The starting design is a 91-residue minibinder directed at a PCC domain-containing protein from Glycomycetaceae.

Target sequence: MSLDRHRRNDMLALEIRDAELLTELAEQLKEKGIDRAALSVIGGVDSFTIITMSALSAEDRNEYAYDQPAELTGTGELVDGELHVHVSCGLEGGKARVGHLKEAHVRTWFAKVHVTPL

Starting design: SLRRIRIKLDEAEEQLNIKLENAENKLRYLQAALAGELPDQFNKMLMNKNGEIPTPEELIAKIAETKAKMTEVKAKQAVVKTLQEIVEALS

The two are predicted to dock like this:
């Protein structure tokens, strides 16, 4: 019924399994013809790499690769087909590592991405 | 300047700490797999590029390799620590 379709605000829920999170997310968004969106991410990842600013300068970047499982939470955007996601990753012992997500591998569990097309 | 050197050493220390944590985590999974104690949902983490679970012989070799990497990282950590102490003494 068309009324039920009009009651949705064009939000999507995407699921990512057995893949690199950003690569798979970009592919699913491309398949749906979405090139601009707000994103919210929640999931379990087996490894991830983040980028942070150096203490020396905001223009300098440090890359940290964690070959450890994590509880990932993030927010981001899609602009002209490019993803930008900032994450907080919870590690063993309740440690948190935060930064700009470069990659994350979903193997054991899965990730969900809530997409609001803009 | 000594401040710039101190910051670079702290960044190097963090990279080495992460490498050691990664190796320790890998070692735990490899040892559990060799002992037949790794839960099935984690088998994907150990599969090779052909989707095959490592043999016991392959697990033993990977364990030895991981331990060797841990020894190398610990040696580098000791060097960084010494340099940090020198910078602190000069500050």
């Amino acid at each position: 019924m068309s009324l039920d379709r009009h009651r949705r605000n064009d939000m999507l829920a995407l699921e990512i399994r057995d893949a690199e999170l950003l690569t798979e997310l970009a592919e699913q968004l491309k398949e749906k013809g979405i090139d601009r969106a707000a994103l919210s991410v929640i999931g379990g990842v087996d490894s991830f790499t983040i980028i942070t600013m150096s203490a020396l300068s905001a223009e300098d970047r440090n890359e940290y690769a964690y070959d450890q499982p994590a509880e990932l939470t993030g927010t981001g955007e899609l602009v002209d087909g490019e993803l930008h996601v900032h994450v907080s990753c919870g590690l063993e012992g309740g440690k948190a590592r935060v930064g700009h997500l470069k990659e994350a591998h979903v193997r054991t569990w899965f990730a969900k991405v809530h997409v609001t097309p803009l | 300047s000594l401040r710039r050197i101190r910051i670079k050493l702290d960044e190097a220390e963090e990279q080495l700490n992460i490498k050691l944590e990664n190796a320790e985590n890998k070692l735990r999974y490899l040892q559990a797999a060799l002992a037949g104690e790794l839960p099935d949902q984690f088998n994907k983490m150990l599969m090779n590029k052909n989707g095959e679970i490592p043999t016991p012989e392959e697990l033993i070799a990977k364990i030895a390799e991981t331990k060797a990497k841990m020894t190398e990282v610990k040696a580098k950590q000791a060097v960084v620590k010494t340099l940090q102490e020198i910078v602190e003494a000069l500050s």

The binder's first helix lies along the target from Leu56, past a strand bearing Tyr64 and Tyr66, to the loops holding Gln68 and Glu92. Its second helix meets target Thr108 and Asp18. All structures and outcomes here are predictions from a computer model, not measurements.

Mutations always refer to the binder. Each mutant is made from and compared with the baseline, the best design so far.

## Mutant 1

Q: Lys8 rests against target Leu56, and Tyr29 grazes target Pro69. What does K8Y/Y29L do?

A: Computed binding goes down, and the model cannot place the binder reliably. An aromatic ring may fit poorly at 8, or the one at 29 may be missed, but the pair cannot tell us which.

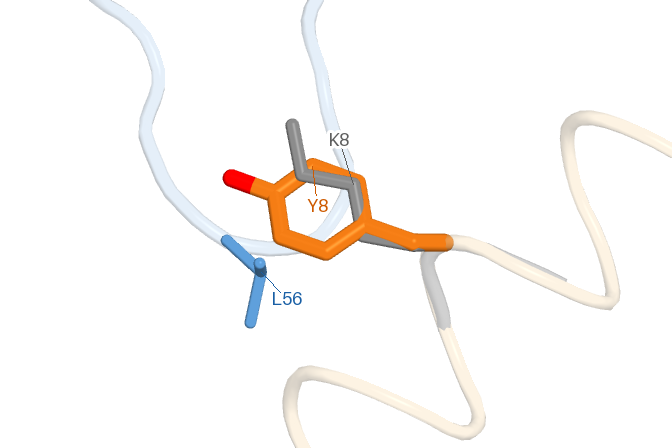
K8Y beside target Leu56, with the old side chain gray, the new one orange and target residues blue. Throughout, dashed lines are the polar contacts of just the one model drawn; the discussion ignores those that don't recur across predictions.

## Mutant 2

Q: Glu11 hydrogen-bonds to target Ser54 and Asn62. Glu21 hydrogen-bonds to target Gln68 and forms a salt bridge with target Lys95. How does E11D/E21R fare?

A: Predicted affinity falls, leaving no dependable pose. Arginine would put a positive charge beside target Lys95, while aspartate shortens the reach at 11. Either could be responsible.

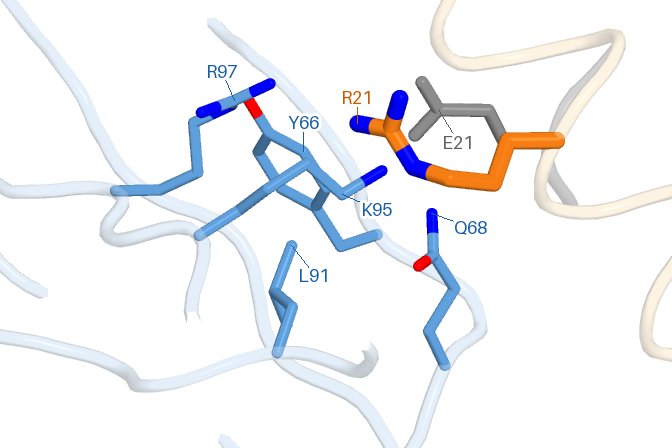
E21R, laid onto the earlier design's pose, near target Gln68, Lys95 and Arg97.

## Mutant 3

Q: What if E11N alone replaces the glutamate that bonds to target Ser54 and Asn62?

A: The predicted effect is negative, and the binder's position becomes uncertain. Asparagine can still hydrogen-bond, but it is shorter and neutral, so length, charge or both probably matter here.

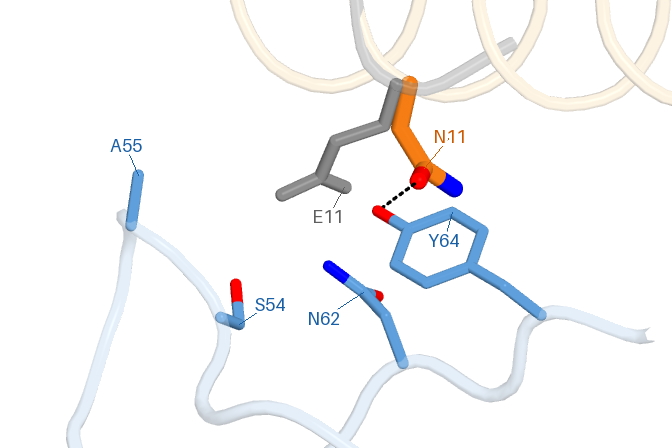
E11N near target Ser54, Asn62 and Tyr64.

## Mutant 4

Q: Glu14, in the first helix, lies against target Tyr64. What follows from E14P?

A: This mutation is predicted to diminish binding, and no clear docking emerges. Proline lacks the backbone NH that a helix uses for hydrogen bonding, so it probably distorts this stretch.

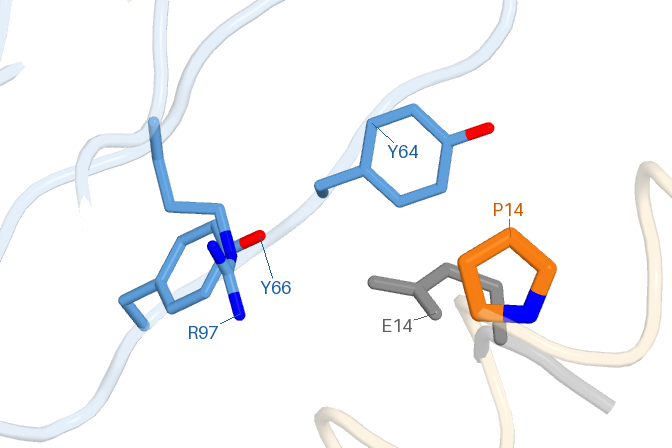
E14P near target Tyr64, Tyr66 and Arg97.

## Mutant 5

Q: Ile18 sits against target Tyr64 and Tyr66. How does its isomer compare, in I18L?

A: Leucine is inferior by the score, with no trustworthy pose. Both residues are hydrophobic, but isoleucine branches closer to the backbone, and that shape may fit the two rings better.

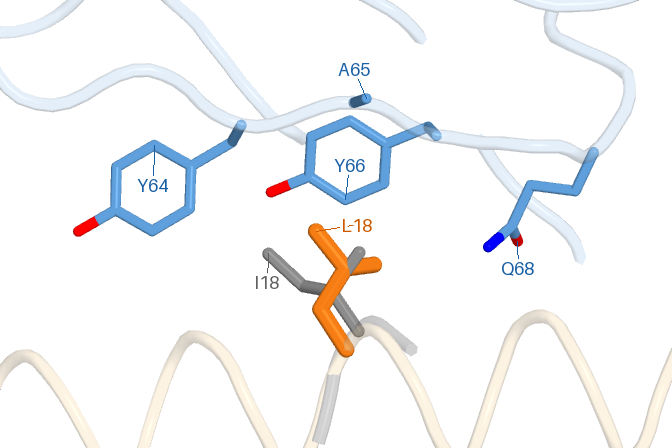
I18L near target Tyr64, Tyr66 and Gln68.

## Mutant 6

Q: I18D/Q41D changes that same isoleucine along with Gln41, which leans on target Thr108 from the second helix. What happens?

A: Computed binding drops, and the complex is left ill-defined. Burying a charge against the tyrosines would be costly, although the aspartate at 41 may share the blame.

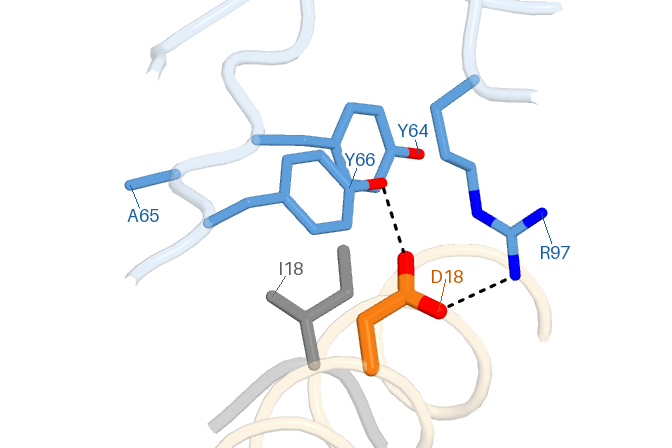
I18D near target Tyr64, Tyr66 and Arg97.

## Mutant 7

Q: Ile7 contacts target Leu56, and Glu14 contacts target Tyr64. What is the effect of I7M/E14D?

A: It is negative in the prediction, which yields no firm placement. Methionine is more flexible than isoleucine, and aspartate offers a ring less carbon surface than glutamate does. Their contributions cannot be separated.

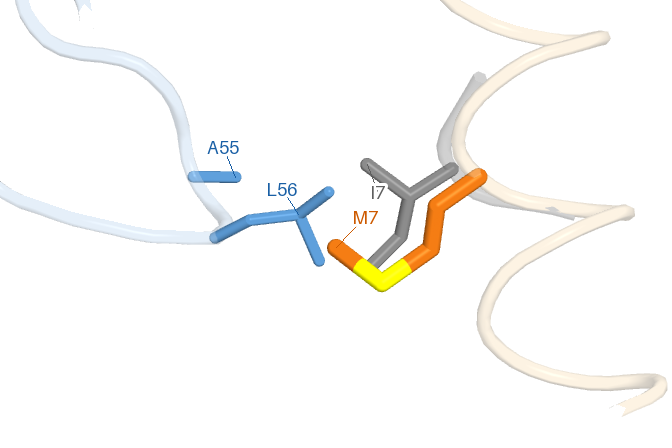
I7M beside target Ala55 and Leu56.

## Mutant 8

Q: Arg28 forms a salt bridge with target Glu92. Where does R28F take predicted affinity?

A: It falls, and the model is unsure where the binder sits. Phenylalanine cannot pair with a carboxylate, so losing the salt bridge is the likely cause.

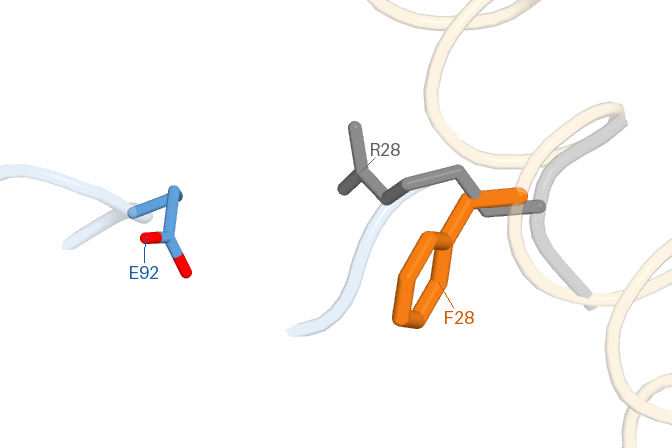
R28F beside target Glu92.

## Mutant 9

Q: And if R28K puts lysine in place of the arginine paired with target Glu92?

A: Computed binding is about level. Lys28 makes the same salt bridge, suggesting that positive charge matters more than arginine's particular shape. The baseline keeps Arg28.

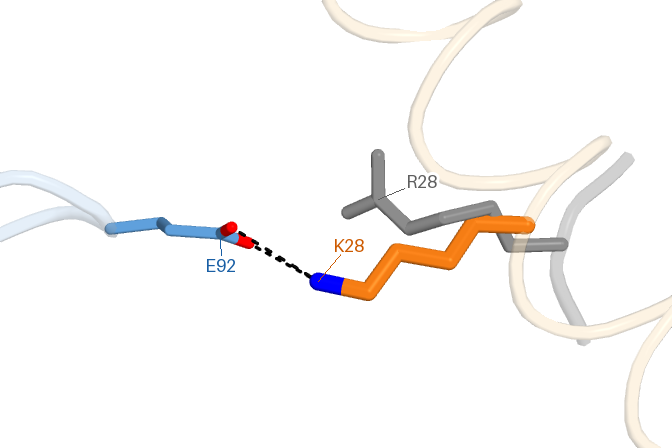
R28K beside target Glu92.

## Mutant 10

Q: Asn25 only brushes target Asp67, Gln68 and Pro69. What does N25E do?

A: The mutant is inferior by the score and lacks a convincing pose. Glutamate is longer and negative, so it may crowd the loop or be repelled by target Asp67 and Glu92.

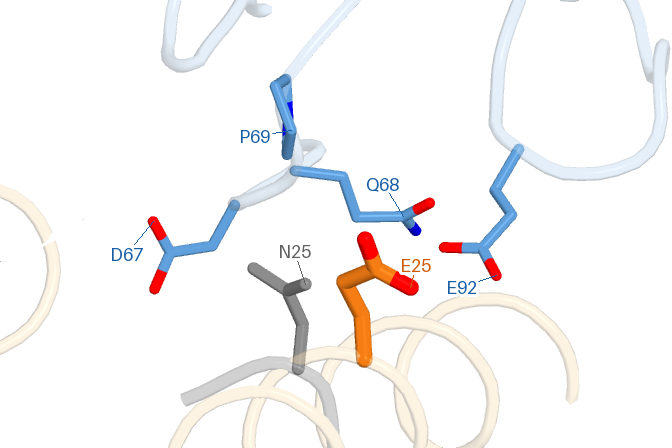
N25E near target Asp67, Gln68, Pro69 and Glu92.

## Mutant 11

Q: Glu11 bonds to target Ser54 and Asn62, while Met45 lightly touches target Asp46, Arg107 and Thr108. How does E11H/M45K compare?

A: The pair is predicted to diminish binding, and its docking is unresolved. Histidine may be a poor stand-in for glutamate, and lysine could be repelled by target Arg107. Neither change is isolated.

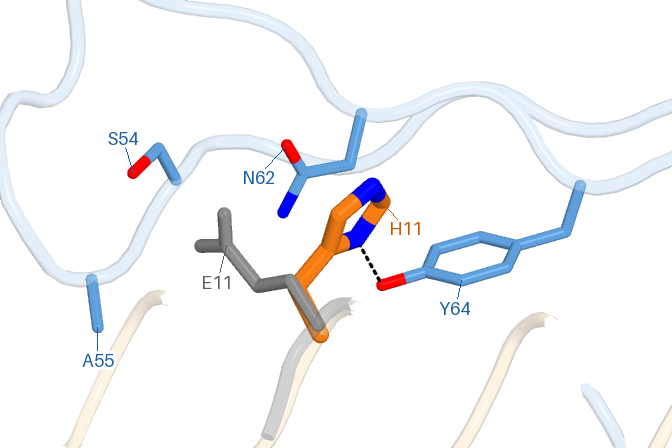
E11H near target Ser54, Asn62 and Tyr64.

## Mutant 12

Q: E14I swaps the glutamate lying on target Tyr64 for isoleucine. What is the result?

A: Predicted affinity rises, and E14I enters the baseline. Ile14 packs on the same ring, which probably prefers a hydrocarbon neighbor to a charged one. Binder Glu11 also shifts, giving up its hydrogen bond to target Ser54, gaining one to Tyr64, and packing against Asn62 and Tyr64.

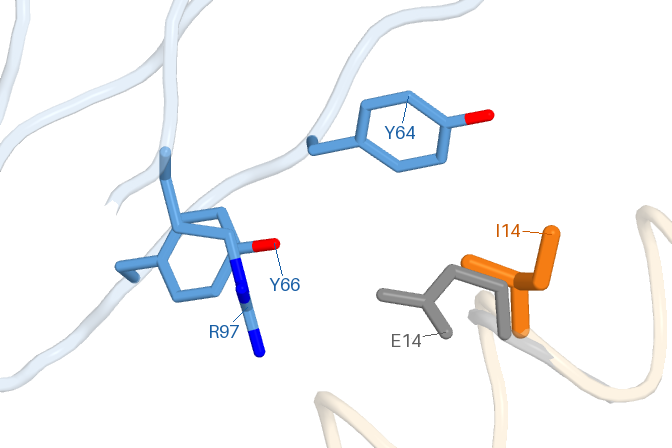
E14I near target Tyr64, Tyr66 and Arg97.

## Mutant 13

Q: Asn22 hydrogen-bonds to target Gln68 and the backbone of Ala65 and Asp67, and nestles against Tyr66 and Asp67. What comes of N22E?

A: Computed binding goes down sharply, with no credible pose. Asparagine's amide both donates and accepts hydrogen bonds, whereas glutamate only accepts. The longer, charged side chain probably breaks this network and sits badly beside target Asp67.

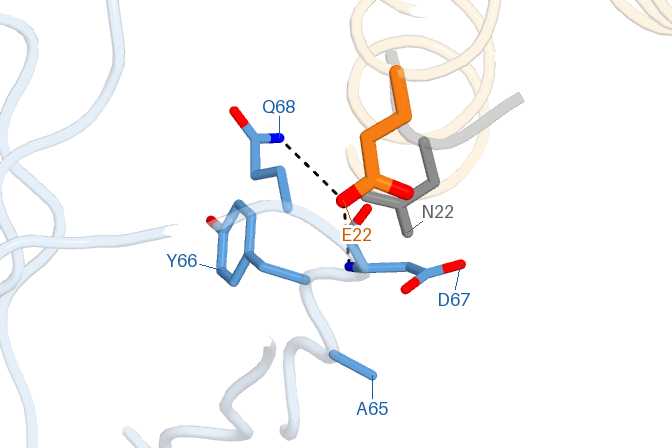
N22E near target Ala65, Tyr66, Asp67 and Gln68.

## Mutant 14

Q: Ile14 rests on target Tyr64, and Asn25 skims target Asp67, Gln68 and Pro69. What does I14N/N25T do?

A: Predicted affinity hardly moves, so the baseline stands. Asn14 packs on and hydrogen-bonds to target Tyr64, Thr25 packs on target Gln68, and binder Tyr29 and Met45 settle against target Pro69. The mutations could each be neutral, or they could cancel.

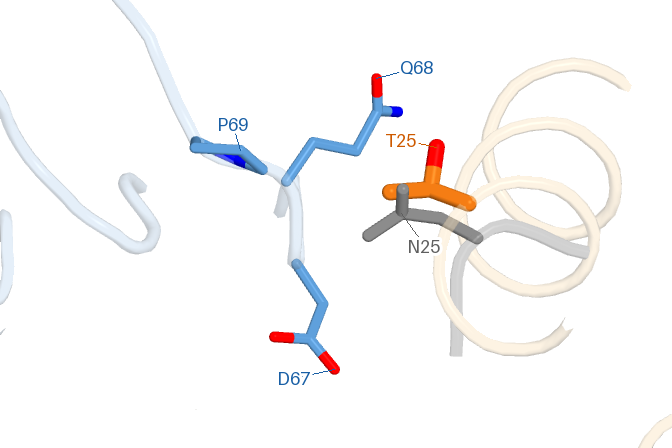
N25T near target Asp67, Gln68 and Pro69.

## Mutant 15

Q: How does I14N fare by itself, replacing the isoleucine on target Tyr64?

A: Its predicted effect is negative, and Ile14 stays. Asn14 now scarcely reaches the ring, although binder Asn25 gains packing on target Gln68. Lost hydrophobic contact is the likely cost, and the comparison suggests that N25T made up for it in the previous mutant.

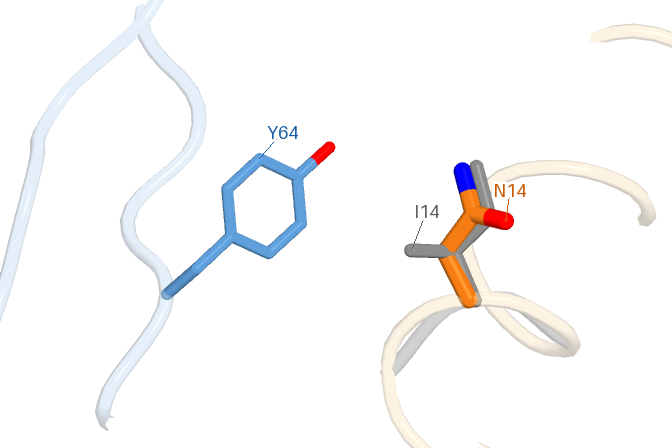
I14N beside target Tyr64.

## Mutant 16

Q: N25A trims the asparagine that skims target Asp67, Gln68 and Pro69 to a methyl group. What happens?

A: The mutation is predicted to boost binding and joins Ile14 in the baseline. Ala25 itself only grazes target Gln68. Elsewhere, binder Lys26 gains a salt bridge with target Asp67, Tyr29 packs on target Pro69 and Phe42 on target Trp109, while Glu11 loses its hydrogen bond to target Asn62. A small, helix-friendly residue may let its neighbors seat better.

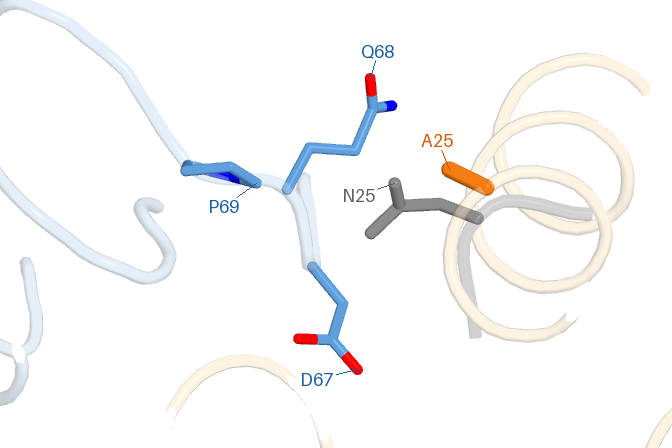
N25A near target Asp67, Gln68 and Pro69.

## Mutant 17

Q: Ala25 grazes target Gln68, and Met45 now lies against target Pro69 and Thr108. How does A25T/M45W compare?

A: It is superior by the score, and both mutations are kept. Thr25 still only grazes target Gln68. Trp45 packs on target Asp46, Gln68 and Pro69, hydrogen-bonds to the backbone of Asp46, and uses its own backbone to bond to Thr108.

Binder Glu21 adds a salt bridge with target Arg97, Phe42 reaches target Pro69, and Tyr29 moves from Pro69 to target Glu92. A salt bridge between binder Lys49 and target Glu103 is lost. Tryptophan's broad ring and hydrogen-bonding NH plausibly help, but neither mutation is tried alone on this baseline.

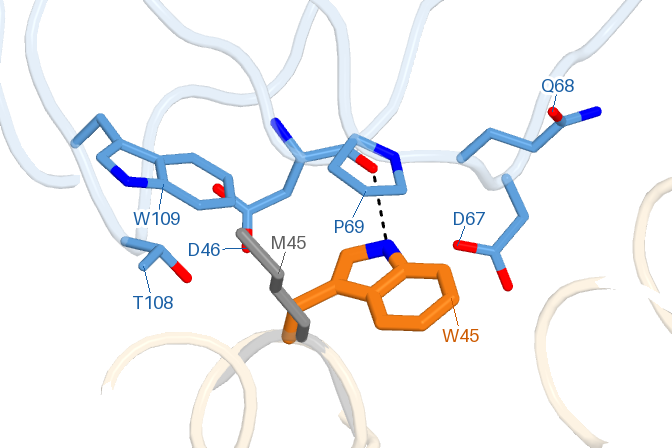
M45W near target Asp46, Gln68, Pro69 and Thr108.

## What the target wants

The best design carries E14I/N25T/M45W relative to the start. Its computed binding is far higher, and the model is confident of its interface.

Final design: SLRRIRIKLDEAEIQLNIKLENAETKLRYLQAALAGELPDQFNKWLMNKNGEIPTPEELIAKIAETKAKMTEVKAKQAVVKTLQEIVEALS

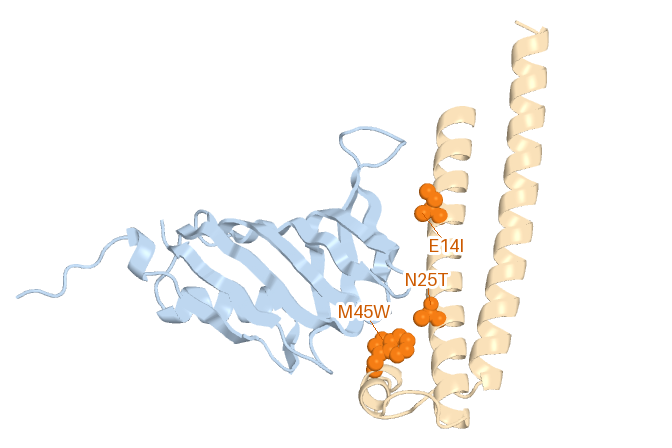
The final complex, with the target pale blue, the binder pale orange and side chains that differ from the start as orange spheres.

The predictions favor hydrophobic side chains over target Tyr64 and Tyr66, with isoleucine at binder positions 14 and 18. At 18, even leucine is a poor substitute. Around this patch they favor specific polar partners: Asn22 for the target backbone at Ala65 and Asp67, Glu11 near target Asn62 and Tyr64, and arginine or lysine at 28 for target Glu92. Binder Glu21 complements target Lys95 and Arg97, and Ile7 covers target Ala55 and Leu56, though both are changed only in paired mutations.

Position 25 appears to suit a small, uncharged residue such as alanine or threonine. On the second helix, the favored design sets Trp45 against target Asp46, Gln68 and Pro69, with its neighbors engaging target Arg107 to Trp109.

The predictions argue against proline or asparagine in place of Ile14, asparagine at 11, an aromatic ring in place of the charge at 28, and glutamate beside the target's Asp67 loop, whether at 25 or, most of all, at 22.